Q: The target is an ester cyclase from an Ignavibacteria bacterium: MKAGKVVEEFLTAIENNNFTKADNFLSKDFKAVGLGPDPLNSDEFLGAHLALNKGLPDFRFNFKITEDRADRVYLKVKITGTHKNTIPSPAPGIKAIPATNKSVVMPEEPVEITVKDNKITKLKLVHVDGGGLMGLMKQLGVELPAEVTH

The starting minibinder is: DDDDDDEDKKIKRRLKAFLRKLIRHFRKMKREKKNPKKAEIFINILEEVIKVGDKDGMYFAVFYFFFKFF

A: The structures and outcomes here all come from computer prediction, not laboratory measurement.

Q: Binder Leu15, in helix 1, touches target Gly47, while binder Phe65, in helix 3, has no steady partner. Does the variant with p.Leu15Met and p.Phe65Leu lose affinity?

A: Yes, much of the predicted affinity is lost. No reliable binding pose emerges, so contacts cannot show which mutation is responsible. The starting design remains the parent, the best design so far, on which each variant is built.

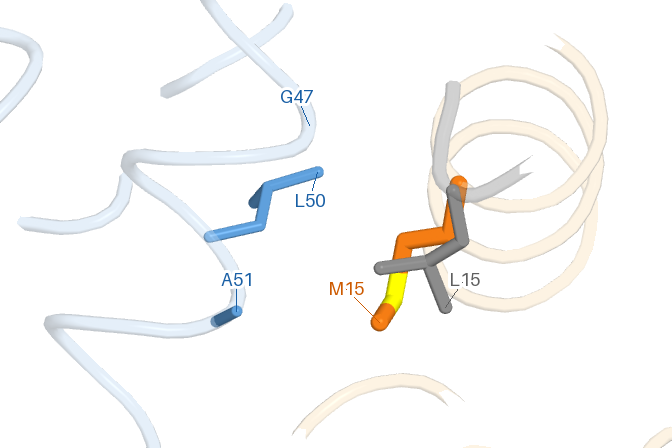
Binder p.Leu15Met is shown by target Gly47, Leu50 and Ala51, with the old side chain gray, the new one orange and target residues blue. In every panel, a dashed line is a polar contact in that particular model; the text follows the consensus of the predictions, so the two can differ.

Q: Would you expect p.Leu15Phe alone, at that same contact with target Gly47, to help the binder engage?

A: No, it should hinder engagement severely, and the parent stays. The binder's placement becomes uncertain. Glycine lets a neighbour approach the target's backbone closely, and a rigid ring may fit there less easily than leucine.

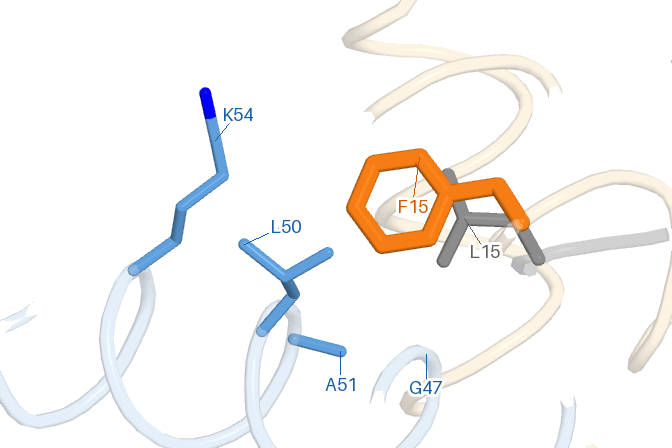
Binder p.Leu15Phe is shown with target Gly47, Leu50, Ala51 and Lys54.

Q: In helix 1, binder Ile11 touches target Leu50. Binder Lys21 lies against target Leu40, salt-bridges to Glu44 and hydrogen-bonds to the Pro39 backbone. What would you expect from p.Ile11Leu with p.Lys21Asn?

A: Expect much weaker binding, so neither is kept. There is no dependable pose to inspect. Short, neutral asparagine cannot replace the salt bridge, but the altered branching at position 11 could also matter.

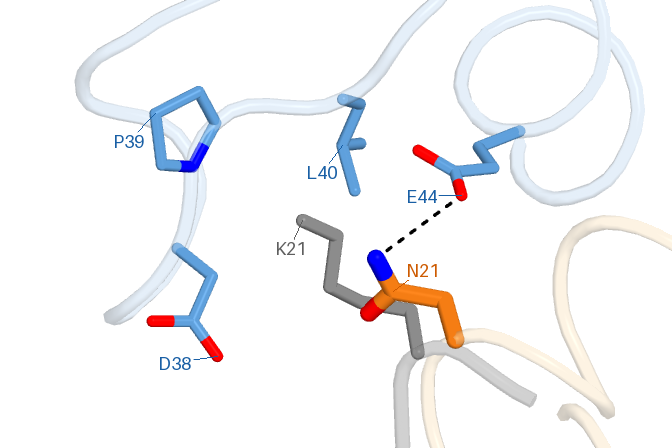
Binder p.Lys21Asn is shown with target Asp38, Pro39, Leu40 and Glu44.

Q: Binder Arg14 pairs with target Asp23 and touches Asp43, Leu46 and Leu50. Binder Leu15 meets target Gly47, and binder Phe18 covers target Leu40, Glu44 and Ala48. How do p.Arg14Leu, p.Leu15Gln and p.Phe18Tyr look for binding?

A: Poor; predicted binding deteriorates, and the parent stands. The pose is unresolved, though removing a charge pair while making two hydrophobic side chains more polar is a plausible cost.

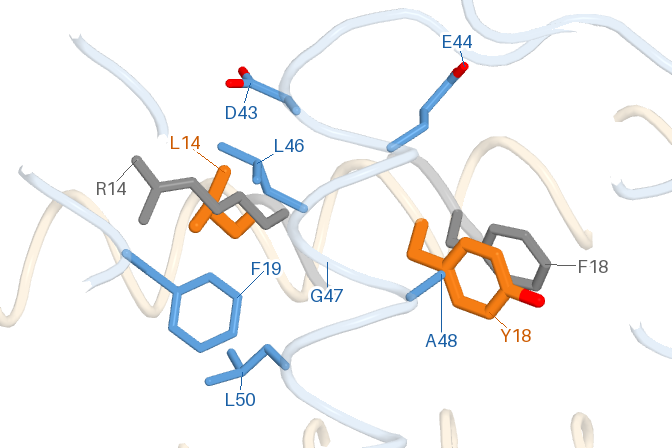
Binder p.Arg14Leu and p.Phe18Tyr are shown with target Asp43, Glu44, Leu46, Ala48 and Leu50.

Q: Binder Phe63, in helix 3, nestles among target Leu56, His83, Ile87, Ile97, Met137, Leu140 and Val142. True or false: p.Phe63Val would cost some binding.

A: True, binding is predicted to fall, so Phe63 stays. The variant cannot be placed with confidence. Valine is probably too small to fill this largely hydrophobic pocket.

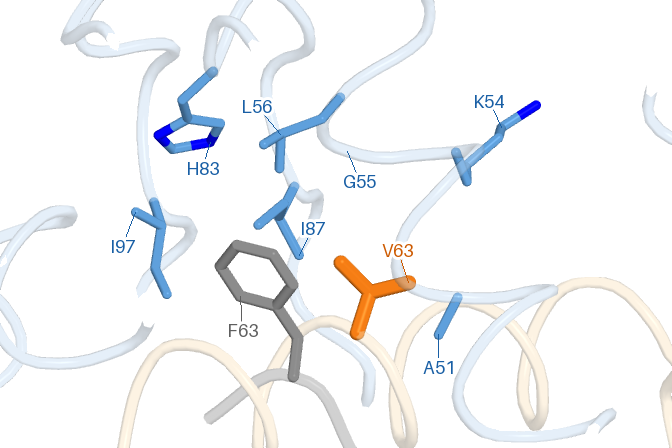
Binder p.Phe63Val is shown with target Leu56, His83, Ile87 and Ile97.

Q: Binder Lys21 has its salt bridge to target Glu44, and binder Tyr64 rests on target Ile97, Leu144 and Pro145. Does combining p.Lys21His and p.Tyr64Asn lose affinity?

A: No, it gains predicted affinity and becomes the parent. Binder His21 lies against target Asp38, Leu40 and Glu44, binder Asn64 keeps only target Ile97, and binder His25 now reaches target Pro37. The lysine's salt bridge seems dispensable, perhaps because a ring packs well there, but neither mutation can be credited alone.

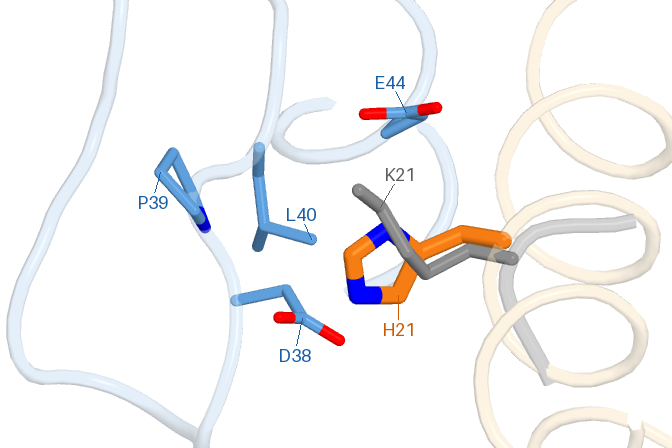
Binder p.Lys21His is shown with target Asp38, Pro39, Leu40 and Glu44.

Q: Binder Arg13, in helix 1, forms a salt bridge with target Asp43. Would you expect p.Arg13Tyr to help?

A: No, it should hinder engagement, and it is dropped. Tyrosine still touches target Asp43 but offers no positive charge, which likely explains the loss.

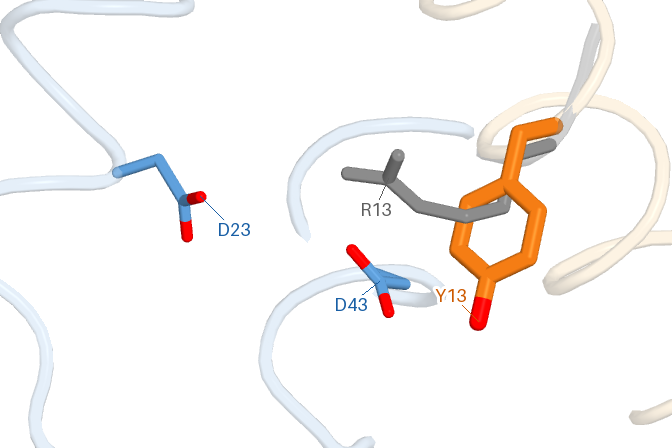
Binder p.Arg13Tyr is shown with target Asp23 and Asp43.

Q: One turn along, binder Ala17 sits against target Asp43 and Glu44. What would you expect if p.Ala17Arg were applied?

A: Expect far weaker binding, so alanine stays. No trustworthy pose remains. Although arginine complements the acids in charge, there is probably too little room for it where the two helices meet.

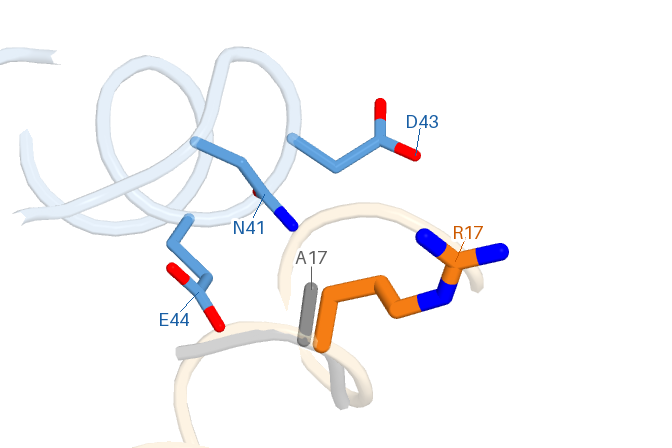
Binder p.Ala17Arg is shown with target Asn41, Asp43 and Glu44.

Q: Binder Phe66, in helix 3, contacts target Leu133 and Met137. How does p.Phe66Met look for binding?

A: Promising: modelled binding improves, making this the parent. Methionine touches target Ala48, Leu52 and Leu133, and binder Phe42 picks up target Leu144. A flexible hydrophobic chain may settle between these target helices better than a rigid ring.

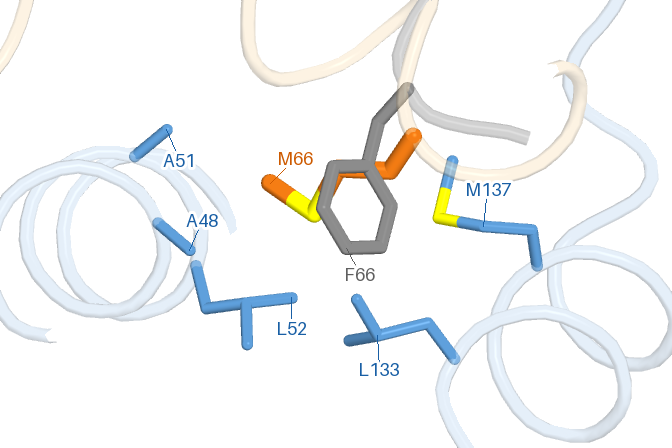
Binder p.Phe66Met is shown with target Ala48, Leu52, Leu133 and Met137.

Q: Binder Phe18 covers target Leu40, Glu44 and Ala48. Binder Phe42, in helix 2, and Asn64 both touch target Leu144, with Asn64 also on target Ile97. True or false: p.Phe18Leu, p.Phe42Tyr and p.Asn64Trp together would cost binding.

A: True, a loss is predicted, and the parent is unchanged. Binder Trp64 adds target Pro145, but binder Leu18 no longer reaches target Leu40, and binder Tyr42 has no stable contact. Those losses may outweigh the addition.

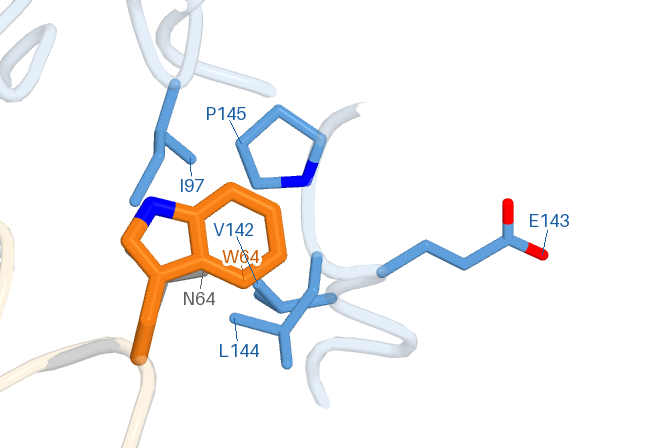
Binder p.Asn64Trp is shown with target Ile97, Leu144 and Pro145.

Q: In this parent, binder Phe65 touches target Leu144, and the binder's terminal Phe70 touches target Met134. Does the variant with p.Phe65Met and p.Phe70Tyr lose affinity?

A: Yes, computed affinity drops, so both are discarded. Binder Tyr70 spreads across target Gly36, Pro37, Leu133 and Met134, yet binder Met65 and Phe42 are out of contact with target Leu144. Wider contact at the tail apparently fails to compensate.

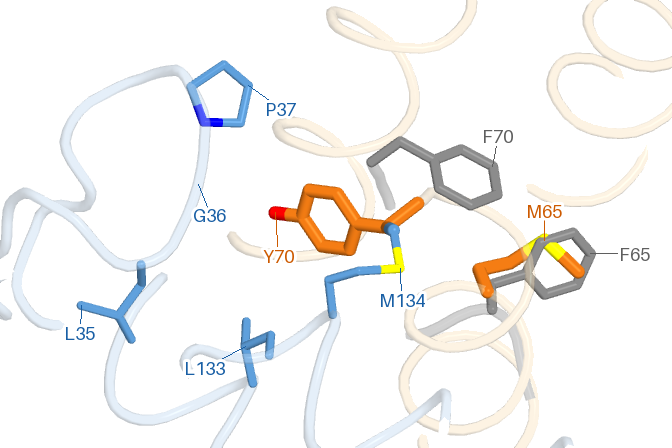
Binder p.Phe70Tyr and p.Phe65Met are shown with target Gly36, Pro37, Leu133 and Met134, the old binder overlaid on the new pose.

Q: Along helix 3, binder Phe60 contacts target Ile87, Pro90, Ile94 and Ile97. Binder Asn64 meets target Ile97 and Leu144, and binder Lys68 only grazes that leucine. Would you expect p.Phe60Ala, p.Asn64Ile and p.Lys68Leu to help?

A: Yes, together they should help, and all three enter the parent. Binder Ala60 sits on target Pro88 and Pro90, binder Ile64 on target Ile87, Pro90, Ile97 and Pro145, and binder Leu68 on target Leu144 and Pro145. Binder helix 2 also reaches target Pro90 and Ile94. Removing the ring may let these hydrophobic loops settle closer while isoleucine takes over several of its contacts.

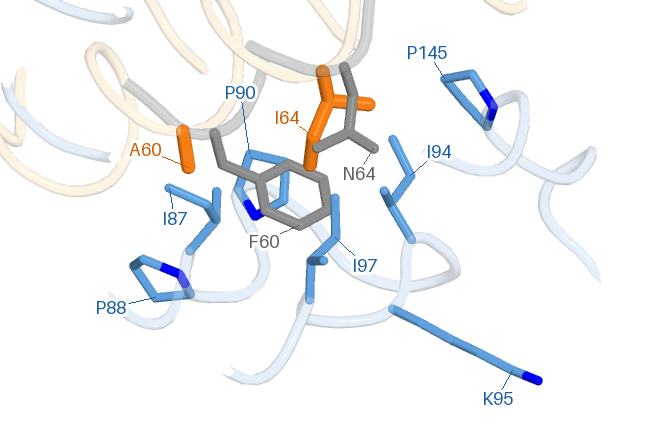
Binder p.Asn64Ile and p.Phe60Ala are shown with target Ile87, Pro88, Pro90, Ile97 and Pro145.

Q: Binder Ile11 touches target Leu50, binder Tyr59 spans target Leu50, Ala51 and Lys54, and binder Ala61 just brushes target Pro90. What would you expect from p.Ile11Leu, p.Tyr59Ile and p.Ala61Lys?

A: Expect much weaker binding; none is kept. Binder Leu11 retains target Leu50, but binder Ile59 and Arg14 lose it. Binder Lys61 lies on target Pro90, while helix 2 loses its contacts with that loop. Thinner packing in both places may be responsible.

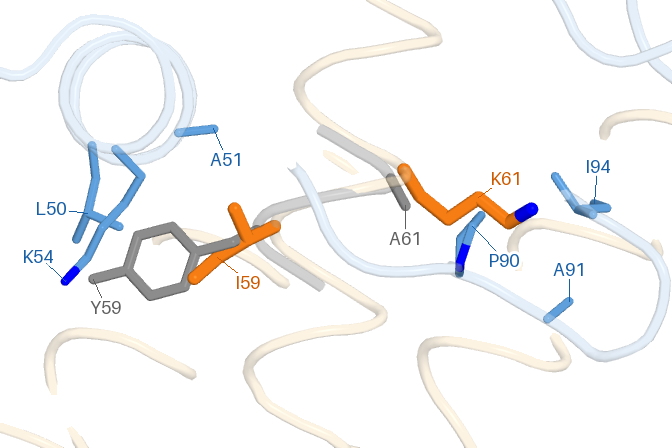
Binder p.Tyr59Ile and p.Ala61Lys are shown with target Leu50, Ala51, Lys54 and Pro90.

Q: Binder Val62 rests on target Ala51, and binder Phe67 on target Met137 and Leu144. How do p.Val62Met and p.Phe67Ile look?

A: Poor; predicted binding deteriorates sharply, and the parent holds. Binder Met62 adds target Gly47, binder Ile67 trades target Leu144 for Val142, and contacts elsewhere with target Pro37, Ile87 and Ile94 are lost. The new shapes may shift how helix 3 sits.

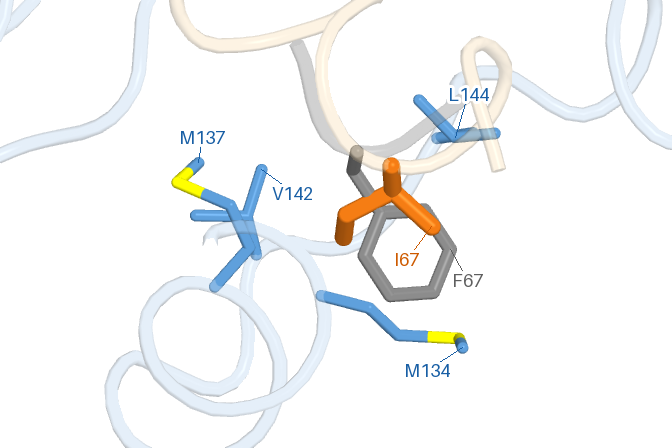
Binder p.Phe67Ile is shown with target Met134, Met137, Val142 and Leu144.

Q: Binder Leu15 now touches target Leu50, and binder Ala60 touches target Pro88 and Pro90. True or false: p.Leu15Tyr with p.Ala60Arg would cost binding.

A: True, modelled binding weakens, so neither carries forward. Binder Tyr15 contacts target Gly47, Leu50 and Ala51, and binder Arg60 hydrogen-bonds to the backbone of target Pro88 and Ser89. However, binder Glu7 loses its hydrogen bond to target Thr20, and binder Tyr59 leaves target Leu50. The added bulk may disturb the surrounding fit.

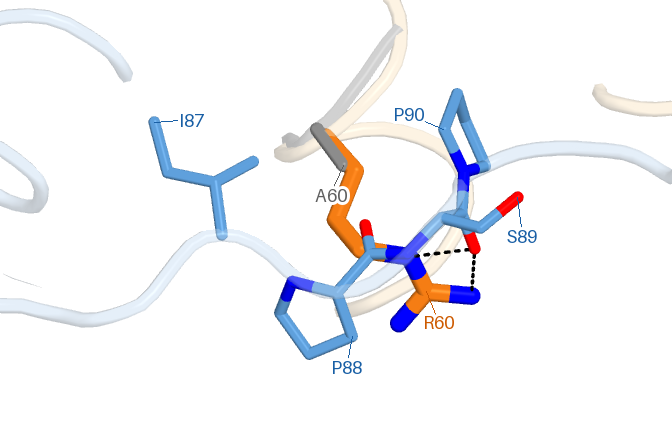
Binder p.Ala60Arg is shown with target Ile87, Pro88, Ser89 and Pro90.

Q: Binder Phe70 now lies on target Leu35, Gly36 and Leu133. Does the p.Phe70Val variant lose affinity?

A: No, predicted affinity is roughly preserved, though without a gain the parent stays. Valine touches target Met134, and binder Phe69 picks up target Leu133, suggesting that the tail can rearrange to compensate.

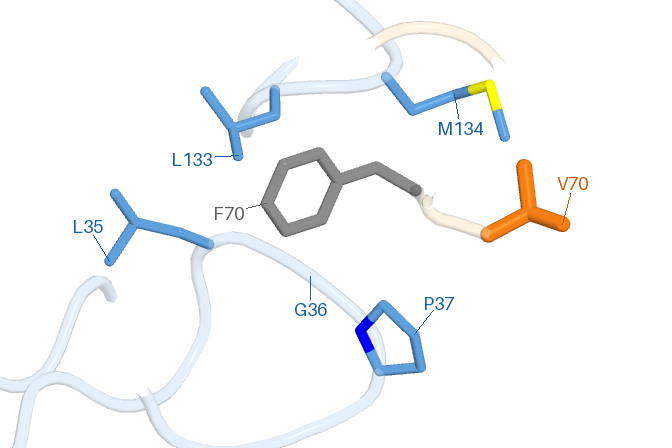
Binder p.Phe70Val is shown with target Leu35, Gly36, Leu133 and Met134.

Q: Binder His25, in helix 1, touches target Pro37, and binder Gly57, in helix 3, scarcely reaches target Pro90. Would you expect p.His25Leu and p.Gly57Leu to help?

A: Yes, they should help, and both join the parent. Binder Leu25 covers target Pro37 and Asp38, while binder Leu57 and Ala61 rest against target Pro90. Leucine suits proline's nonpolar ring, and replacing glycine may steady the helix, but the two contributions cannot be separated.

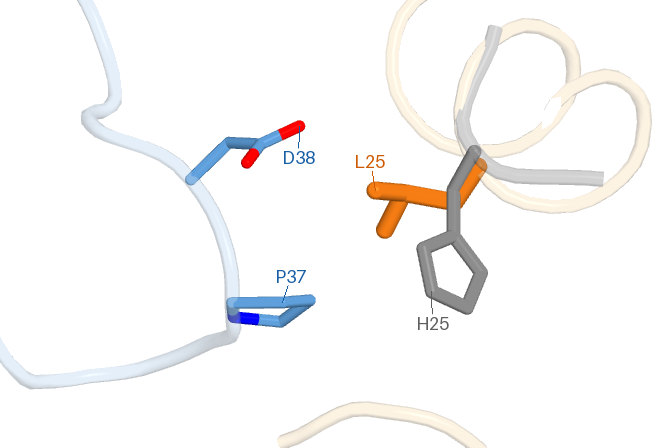
Binder p.His25Leu is shown with target Pro37 and Asp38.

Q: Which design is best overall?

A: That latest parent, which has a confidently modelled interface and is predicted to bind far better than the start. It carries p.Lys21His, p.His25Leu, p.Gly57Leu, p.Phe60Ala, p.Tyr64Ile, p.Phe66Met and p.Lys68Leu.

Its sequence is: DDDDDDEDKKIKRRLKAFLRHLIRLFRKMKREKKNPKKAEIFINILEEVIKVGDKDLMYAAVFIFMFLFF

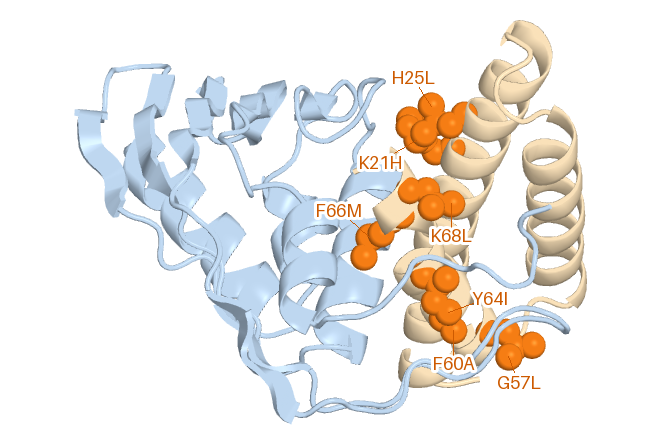
The whole final complex is shown with the target pale blue, the binder pale orange and side chains that differ from the start as orange spheres.

Q: What does this target want from a binder?

A: On binder helix 1, the predictions favor Arg13 and Arg14 facing target Asp43 and Asp23, a small Ala17, and Ile11, Leu15 and Phe18 for hydrophobic packing. Binder His21 and Leu25 cover the target loop around Asp38.

On binder helix 3, they favor a large Phe63 in the hydrophobic pocket and a flexible Met66, flanked by Tyr59, Val62 and Phe67. A small Ala60 with aliphatic Leu57, Ile64 and Leu68 suits the target loops around Pro90 and Leu144, while binder position 70 accepts phenylalanine or valine. Many of these preferences rest on combined mutations; those at 13, 15, 17, 63, 66 and 70 have support from single ones.

The predictions argue against bulk at binder position 17, aromatic rings at 15, removing the charge at 13 or shrinking 63. They also caution against adding local contacts at the expense of the fit elsewhere.